# Swapping side chains in a minibinder for a YprB ribonuclease H-like protein

The target is the YprB ribonuclease H-like domain-containing protein from the Parcubacteria group.

Target sequence: MPNGMRKIVFDIETKNFLSEVEKIDLALVAIHDSLTDSYSSYLEEDLAKLWPILERADMLIGFNSDHFDIPILNKYYPGDLTKIKSLDILKEIKDSYGRRMRLRRAT

Starting binder: MKTEEEKLEELVEEFLDNIKVKSPPREDVEELLEEAKERGFSPEDVLRKLSELRKKPKNRKRLEAIYMLRIIIMLIMYEELLEEQ

Predicted starting complex, target first:
């Protein structure tokens, strides 16, 4: 059996871009699956094949995904994707920068 | 005289023009990010440029390559975060 975390790196393509995220239409989801070390993509009509993969993931990884990708995908998902552990790379970068700024000010 | 945005766009478009498979080798993506860094651009800047490029009609035929490049960049960025850099 494979050891370690199953991580899904994901990115979405949209048909439009609007400030109101709930109005944005999904075109495609691209993923990397650490279990298979493989890349795949899913059109809107193929999302039923994606959901089991996300549901079995130990962590979802994206960029600005907590504010953009996840809310958009949740429009199509019959549950709540926010229940899956998520690492937002942009959020992690901002948190790291904040720590460095506090350390420099203290010295 | 080229702007910083035009310099980054040329670098990324040249990379996309030279992709022979839909998923570029990781080593090539690492080289792209290093070249970008030498020119003062972060991996975040490259991701943002790719988002802009996929809106252009000429890139419609290579959208899958753009998504895969973005995924590989995200994977590299995640691994760097684990190293506590």
């Amino acid at each position: 059996m494979p050891n370690g975390m199953r991580k899904i790196v994901f990115d979405i393509e949209t048909k439009n871009f609007l400030s109101e995220v709930e109005k944005i239409d999904l075109a495609l989801v691209a993923i990397h699956d650490s279990l298979t070390d493989s890349y795949s993509s899913y059109l809107e009509e193929d999302l039923a094949k994606l959901w089991p993969i996300l549901e079995r993931a130990d962590m979802l990884i994206g960029f600005n995904s907590d504010h953009f990708d996840i809310p958009i995908l949740n429009k199509y998902y019959p549950g709540d994707l926010t229940k899956i552990k998520s690492l937002d790379i942009l959020k992690e970068i901002k948190d790291s920068y904040g720590r460095r700024m506090r350390l420099r000010r203290a010295t | 005289m080229k702007t910083e945005e035009e310099k980054l766009e040329e670098l990324v478009e040249e990379f996309l023009d030279n992709i022979k498979v839909k998923s570029p080798p990781r080593e090539d993506v690492e080289e792209l990010l290093e070249e970008a860094k030498e020119r003062g651009f972060s991996p975040e800047d490259v991701l943002r440029k790719l988002s802009e490029l996929r809106k252009k009609p000429k890139n419609r035929k290579r959208l899958e390559a753009i998504y895969m490049l973005r995924i590989i960049i995200m994977l590299i960025m995640y691994e760097e975060l684990l190293e506590e850099q």

All structures and binding changes here are computed predictions, and none is confirmed by measurement.

## Glu64His/Tyr67Lys/Tyr78Ile

Q: On the binder's fourth helix, Glu64 grazes target Ser41, Tyr67 packs on target Glu13 and Leu28, and Tyr78 on target Lys7, Met59, Ile61 and Leu87. Suppose these swaps are made. Is poorer binding predicted?

A: No, it is about as good, and the starting design stays the parent, the best so far. The pose shifts and His64 makes no steady contact. Lys67 forms a salt bridge with target Glu13, perhaps offsetting Ile78's loss of target Lys7 and Met59.

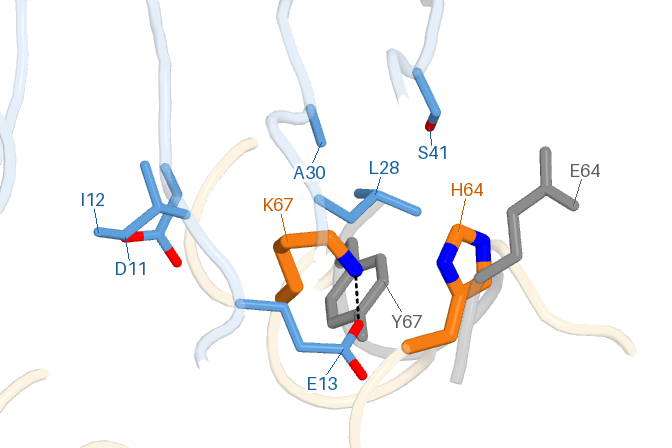
Tyr67Lys and Glu64His with target Glu13, Leu28 and Ser41, showing old side chains in gray, new ones in orange and target residues in blue. Dashes in these pictures mark polar contacts in a single prediction; only those that persist from model to model count as bonds in the text.

## Glu44Lys

Q: Binder Glu44, in the third helix, packs on target Phe63. Is lysine likely to strengthen binding?

A: No, it is probably neutral, and the parent stays. Lys44 keeps the contact, suggesting that the chain's carbons matter more than its charge.

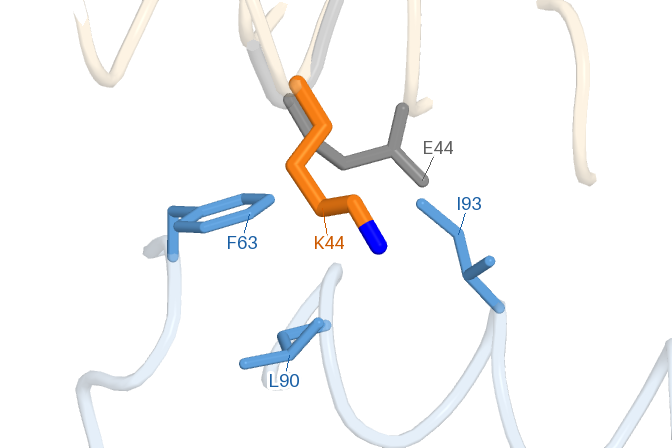
Glu44Lys with target Phe63, Leu90 and Ile93.

## Met74Ala/Leu75Asp/Gln85Glu

Q: Binder Met74 packs on target Val9, Asp11, Phe63 and Ile89, and Leu75 on target Val9 and His32. Terminal Gln85 has no steady contact. What do these swaps do to predicted affinity?

A: They reduce it sharply and are dropped. Ala74 only grazes target Val9 and Ile89, Asp75 pairs with target Lys7, and Glu85 stays free. The salt bridge probably cannot repay the lost hydrophobic packing.

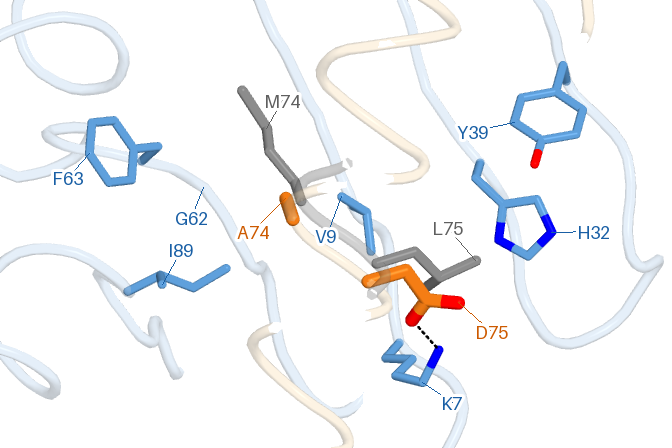
Met74Ala and Leu75Asp with target Lys7, Val9, His32 and Phe63.

## Met68Thr

Q: Binder Met68, in the fourth helix, rests on target Tyr39. Suppose threonine replaces it. Does the modelled binder become poorer?

A: No, it becomes better, and this variant is the new parent. Thr68 rests on the same tyrosine, so the contacts do not explain the gain.

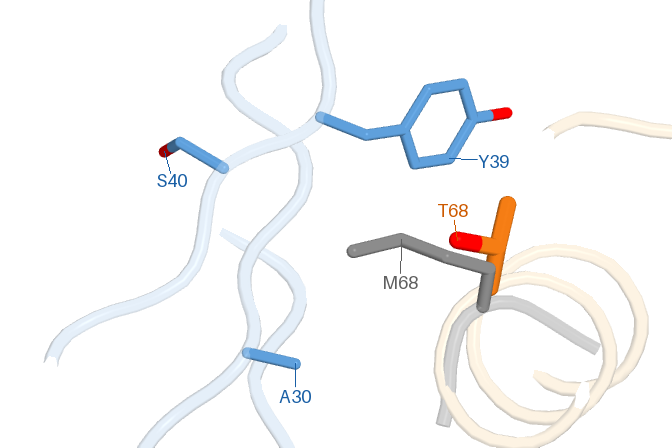
Met68Thr with target Ala30, Tyr39 and Ser40.

## Glu84Val

Q: Near the binder's C-terminus, Glu84 forms a salt bridge with target Arg100. Is valine likely to strengthen binding?

A: No, it is probably neutral, so the parent stands. Val84 has no steady contact, which suggests the bridge contributes little.

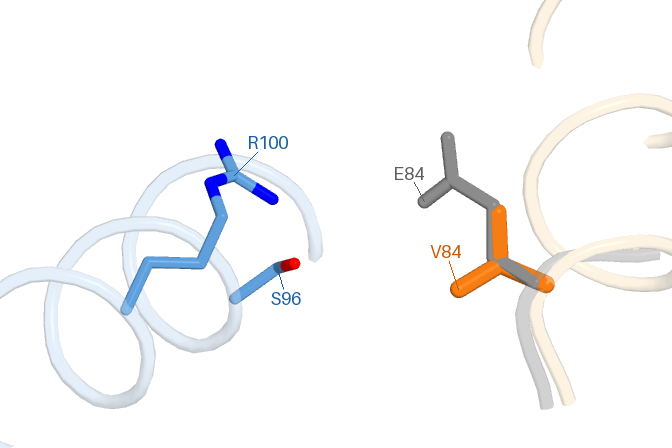
Glu84Val with target Ser96 and Arg100.

## Tyr78Lys

Q: Binder Tyr78 covers Lys7, Met59, Ile61 and Leu87 on the target's strands. What does lysine do to computed affinity?

A: It reduces it, and the swap is discarded. Lys78 packs only on target Ile61 and brings positive charge near target Lys7. Repulsion and lost packing probably both hurt.

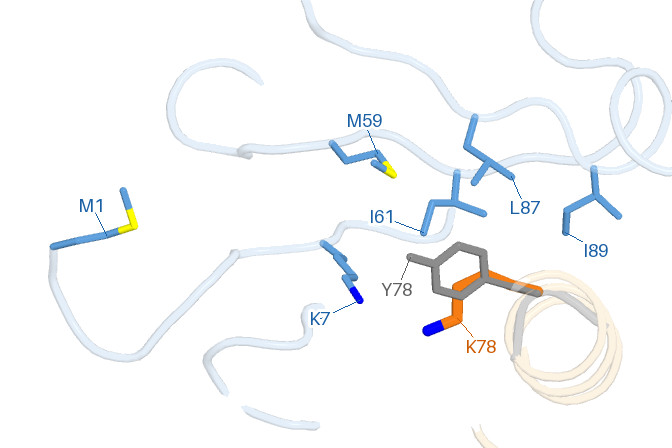
Tyr78Lys with target Lys7, Met59, Ile61 and Leu87.

## Arg54His/Ile71Leu/Glu84His

Q: Binder Arg54, in the third helix, bridges target Asp11 and Glu13 and hydrogen-bonds to the target's Ile12 backbone. Binder Ile71 lies on target Val9, Phe10, Asp11, His32 and Tyr39, and Glu84 pairs with target Arg100. Suppose all three change. Is a poorer binder predicted?

A: No, an equally good one, and the parent is kept. His54 merely packs on target Glu13, and His84 is free. Leu71 trades target Asp11 and His32 for Ala30 and Ile31, and this hydrophobic packing may offset the lost bridges.

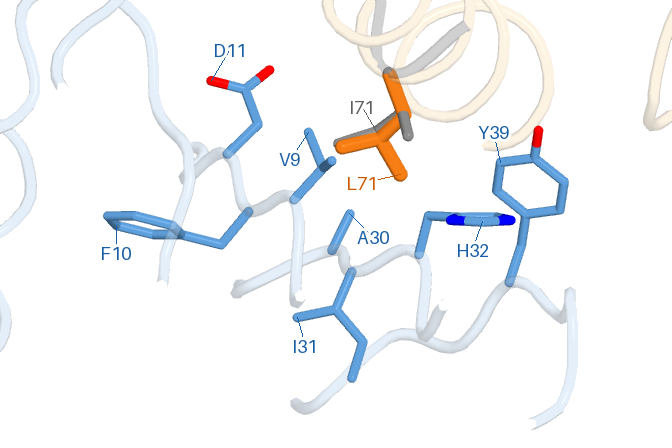
Ile71Leu with target Val9, Phe10, Ala30, Ile31 and Tyr39.

## Leu47Tyr

Q: Binder Leu47, in the third helix, packs on Phe63 in a target loop. Is tyrosine likely to strengthen binding?

A: No, it is probably neutral and is not kept. Tyr47 retains the packing and hydrogen-bonds to target Asp11, a bond that may only replace one with water.

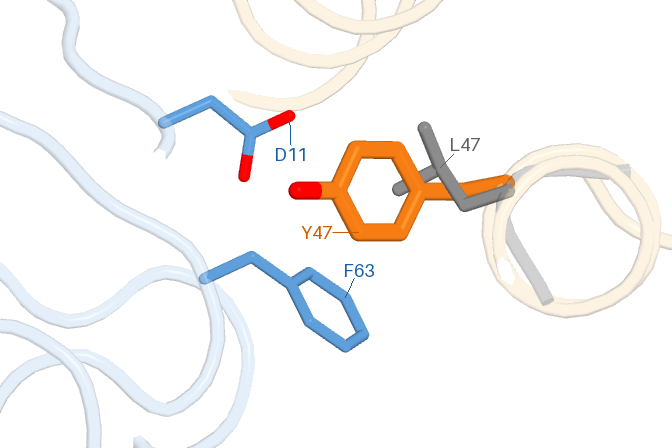
Leu47Tyr with target Asp11 and Phe63.

## Leu47Thr/Ile72Phe/Leu75Val

Q: Binder Leu47 touches target Phe63, Ile72 touches target Tyr39, and Leu75 touches target Val9 and His32. What happens to predicted affinity with these swaps?

A: It falls steeply, so the parent remains. Thr47 loses its contact, while Phe72 and Val75 keep their partners. Shorter, beta-branched valine may fill leucine's place poorly, though no swap is isolated.

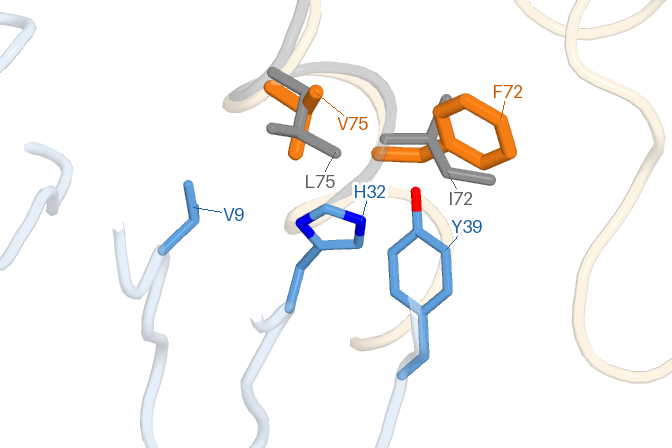
Leu75Val and Ile72Phe with target Val9, His32 and Tyr39.

## Lys55Ile/Thr68Val/Leu75Phe

Q: Binder Lys55 has no steady contact, Thr68 meets target Tyr39, and Leu75 meets target Val9 and His32. Suppose these swaps are present. Is poorer binding expected?

A: Yes, much poorer, and they are dropped. Ile55 stays free and Val68 keeps its partner, but Phe75 loses target His32 and binder Ile71 loses target Phe10. The rigid ring may fit badly here.

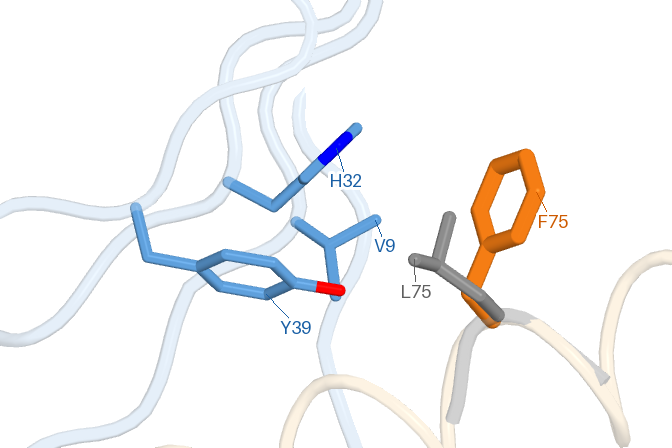
Leu75Phe with target Val9, His32 and Tyr39.

## Leu81Gly

Q: Late in the fourth helix, binder Leu81 packs on Glu92 and Ile93 of a target helix. Is glycine likely to strengthen binding?

A: No, it probably weakens it, and the parent stays. The contacts vanish and the pose shifts. Glycine has no side chain to pack and may also loosen the helix.

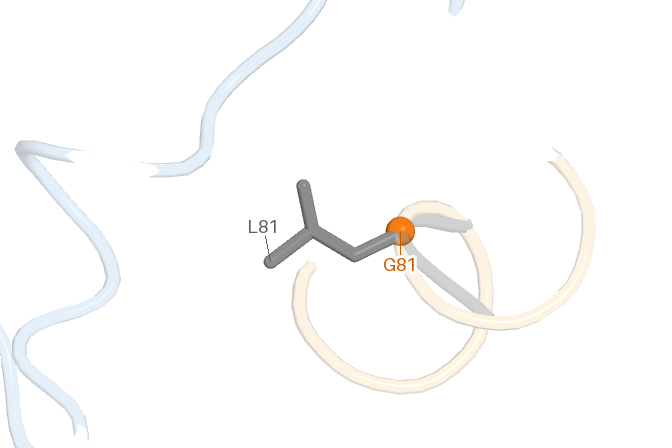
Leu81Gly, with the old binder laid onto the new pose and no target residue close enough to draw.

## Glu44Phe/Arg54Asn/Leu75Phe

Q: Binder Glu44 contacts target Phe63, Arg54 holds target Asp11, Ile12 and Glu13, and Leu75 contacts target Val9 and His32. How does modelled affinity respond?

A: It drops greatly, and the variant is set aside. Phe44 adds target Leu90, Asn54 only hydrogen-bonds to target Glu13, and Phe75 just brushes target Val9. Since an earlier variant tolerates losing Arg54, Phe75 is the likelier cause.

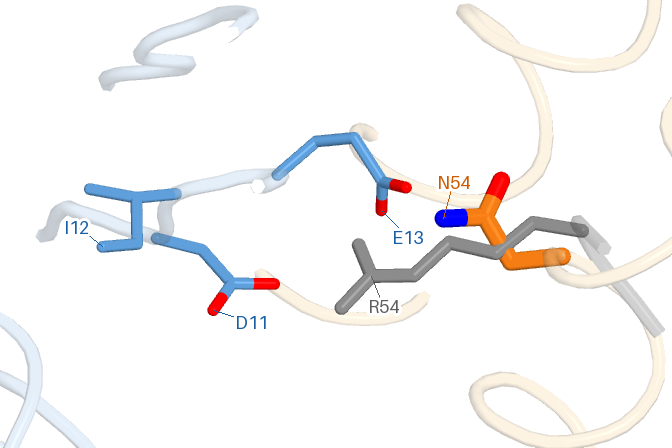
Arg54Asn with target Asp11, Ile12 and Glu13.

## Ser51Arg/Arg54Ser/Leu63Lys

Q: Binder Ser51, in the third helix, and Leu63, in the fourth, lack steady contacts, while Arg54 holds target Asp11, Ile12 and Glu13. Suppose all three are swapped. Does predicted binding suffer?

A: No, it improves, making this variant the parent. Ser54 lets go, but Arg51 takes over target Asp11 and the Ile12 backbone, and Lys63 bridges to target Glu13. Binder Tyr67 also gains packing on target Asp11 and Ile12. Giving each acid its own positive partner may help.

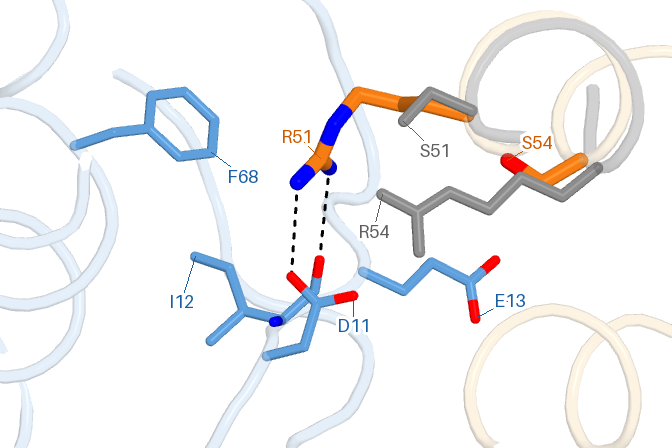
Arg54Ser and Ser51Arg with target Asp11, Ile12 and Glu13.

## Arg51Leu/Ile71Arg/Tyr78Leu

Q: Binder Arg51 holds target Asp11 and Ile12, Ile71 sits on the target strands around Val9 and Ala30, and Tyr78 covers target Lys7, Met59, Ile61 and Leu87. Are these swaps likely to strengthen binding?

A: No, they probably weaken it and are dropped. Leu51 loses contact, and Leu78 keeps only target Ile61 and Leu87. Arg71 hydrogen-bonds to the backbone of target Ile31 and Ser40, but its charge may suit this largely nonpolar patch poorly.

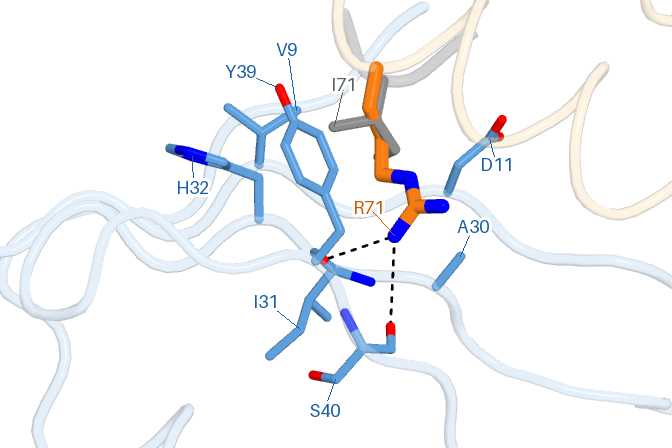
Ile71Arg with target Val9, Ala30, Ile31, Tyr39 and Ser40.

## Ser23Pro/Glu64Ile/Ile71Val

Q: Binder Ser23, in a loop, grazes target Tyr39, Glu64 grazes target Ser41, and Ile71 packs on the target strands, including Asp11. What do these swaps do to predicted affinity?

A: They raise it, and the variant becomes the parent. Pro23 packs on target Tyr39, and Ile64 brushes target Leu28 and Ser41. Val71 keeps its strand contacts except target Asp11, on which binder Arg70 now packs. The fit may be snugger, but no single swap can be credited.

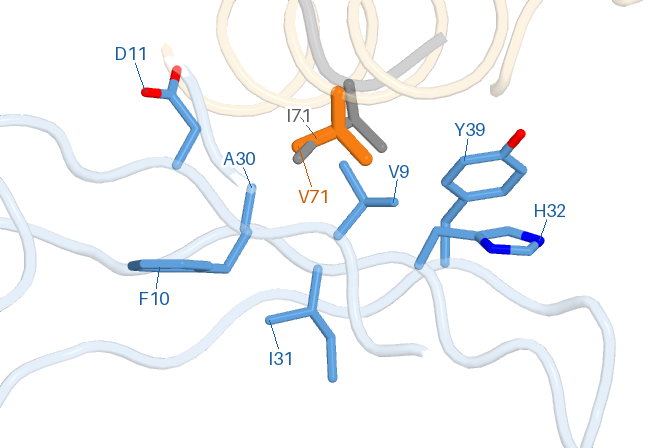
Ile71Val with target Val9, Phe10, Asp11, Ala30 and Tyr39.

## Leu47Met/Val71Ile/Leu75Ala

Q: Binder Leu47 lies against target Phe63, Val71 against the target strands, and Leu75 against target Val9 and His32. Suppose these swaps are made. Is the modelled binder poorer?

A: Yes, so the parent stays. Met47 keeps its partner, Ile71 trades target Ile31 for Asp11, and Ala75 loses all steady contact. A gap at binder position 75 is a plausible cause.

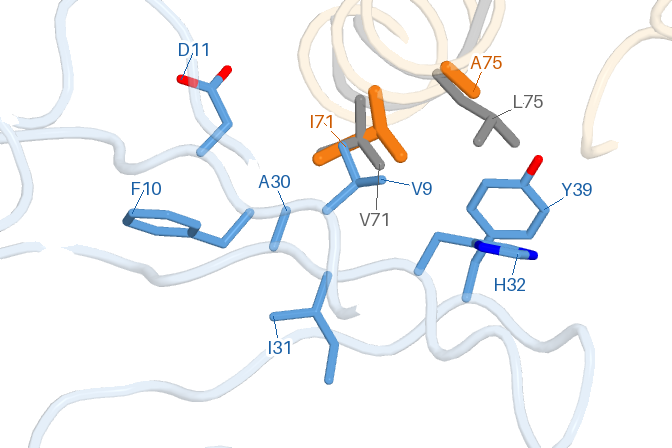
Val71Ile and Leu75Ala with target Val9, Asp11, Ala30 and His32.

## Leu47Val/Met74Trp/Leu81Ile

Q: Binder Leu47 touches target Phe63, Met74 spans target Val9, Asp11, Gly62, Phe63 and Ile89, and Leu81 touches target Glu92. Are these swaps likely to strengthen binding?

A: No, they are probably neutral and are not kept. Val47 loses contact, Ile81 keeps its partner, and Trp74 retains target Asp11, Phe63 and Ile89. Binder Arg51 loses its bonds to the target, a loss the large ring may offset.

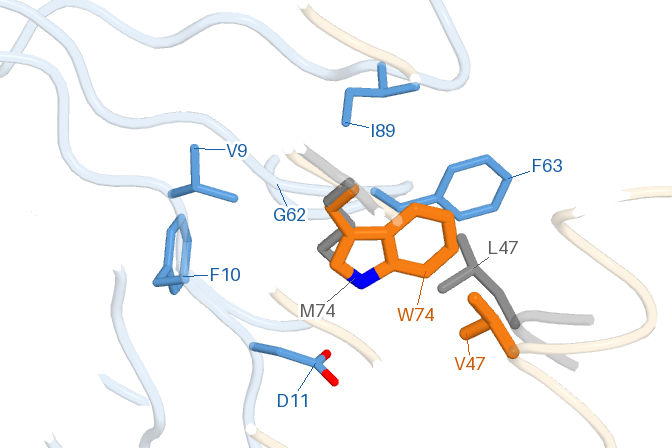
Met74Trp and Leu47Val with target Val9, Asp11, Phe63 and Ile89.

## What this target wants from a binder

The best design carries Met68Thr, Ser51Arg/Arg54Ser/Leu63Lys and Ser23Pro/Glu64Ile/Ile71Val, and is predicted to bind far better than the start.

Final binder: MKTEEEKLEELVEEFLDNIKVKPPPREDVEELLEEAKERGFSPEDVLRKLRELSKKPKNRKRKIAIYTLRVIIMLIMYEELLEEQ

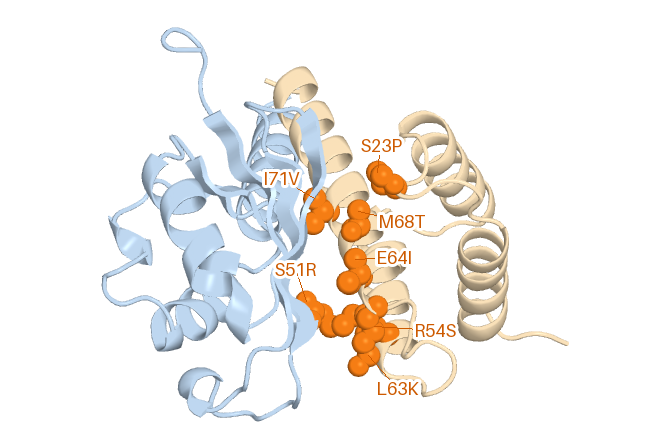
The final complex, with the target pale blue, the binder pale orange and side chains that differ from the start as orange spheres.

The predictions favor a hydrophobic fourth helix laid across the target's strands. On the binder, that means a compact aliphatic residue at 71, a sizeable nonpolar one at 74, leucine at 75, tyrosine at 78 and an aliphatic side chain at 81. Every variant replacing Leu75 fares worse, though each carries other swaps too.

Around this core, the models favor binder Arg51, Lys63 and Arg70 facing target Asp11 and Glu13, with Tyr67 packed alongside, and binder Pro23 and Thr68 against target Tyr39. Binder positions 44, 47 and 84 appear more forgiving. The predictions argue against lysine at 78, glycine at 81 and trading the core's packing for charged contacts.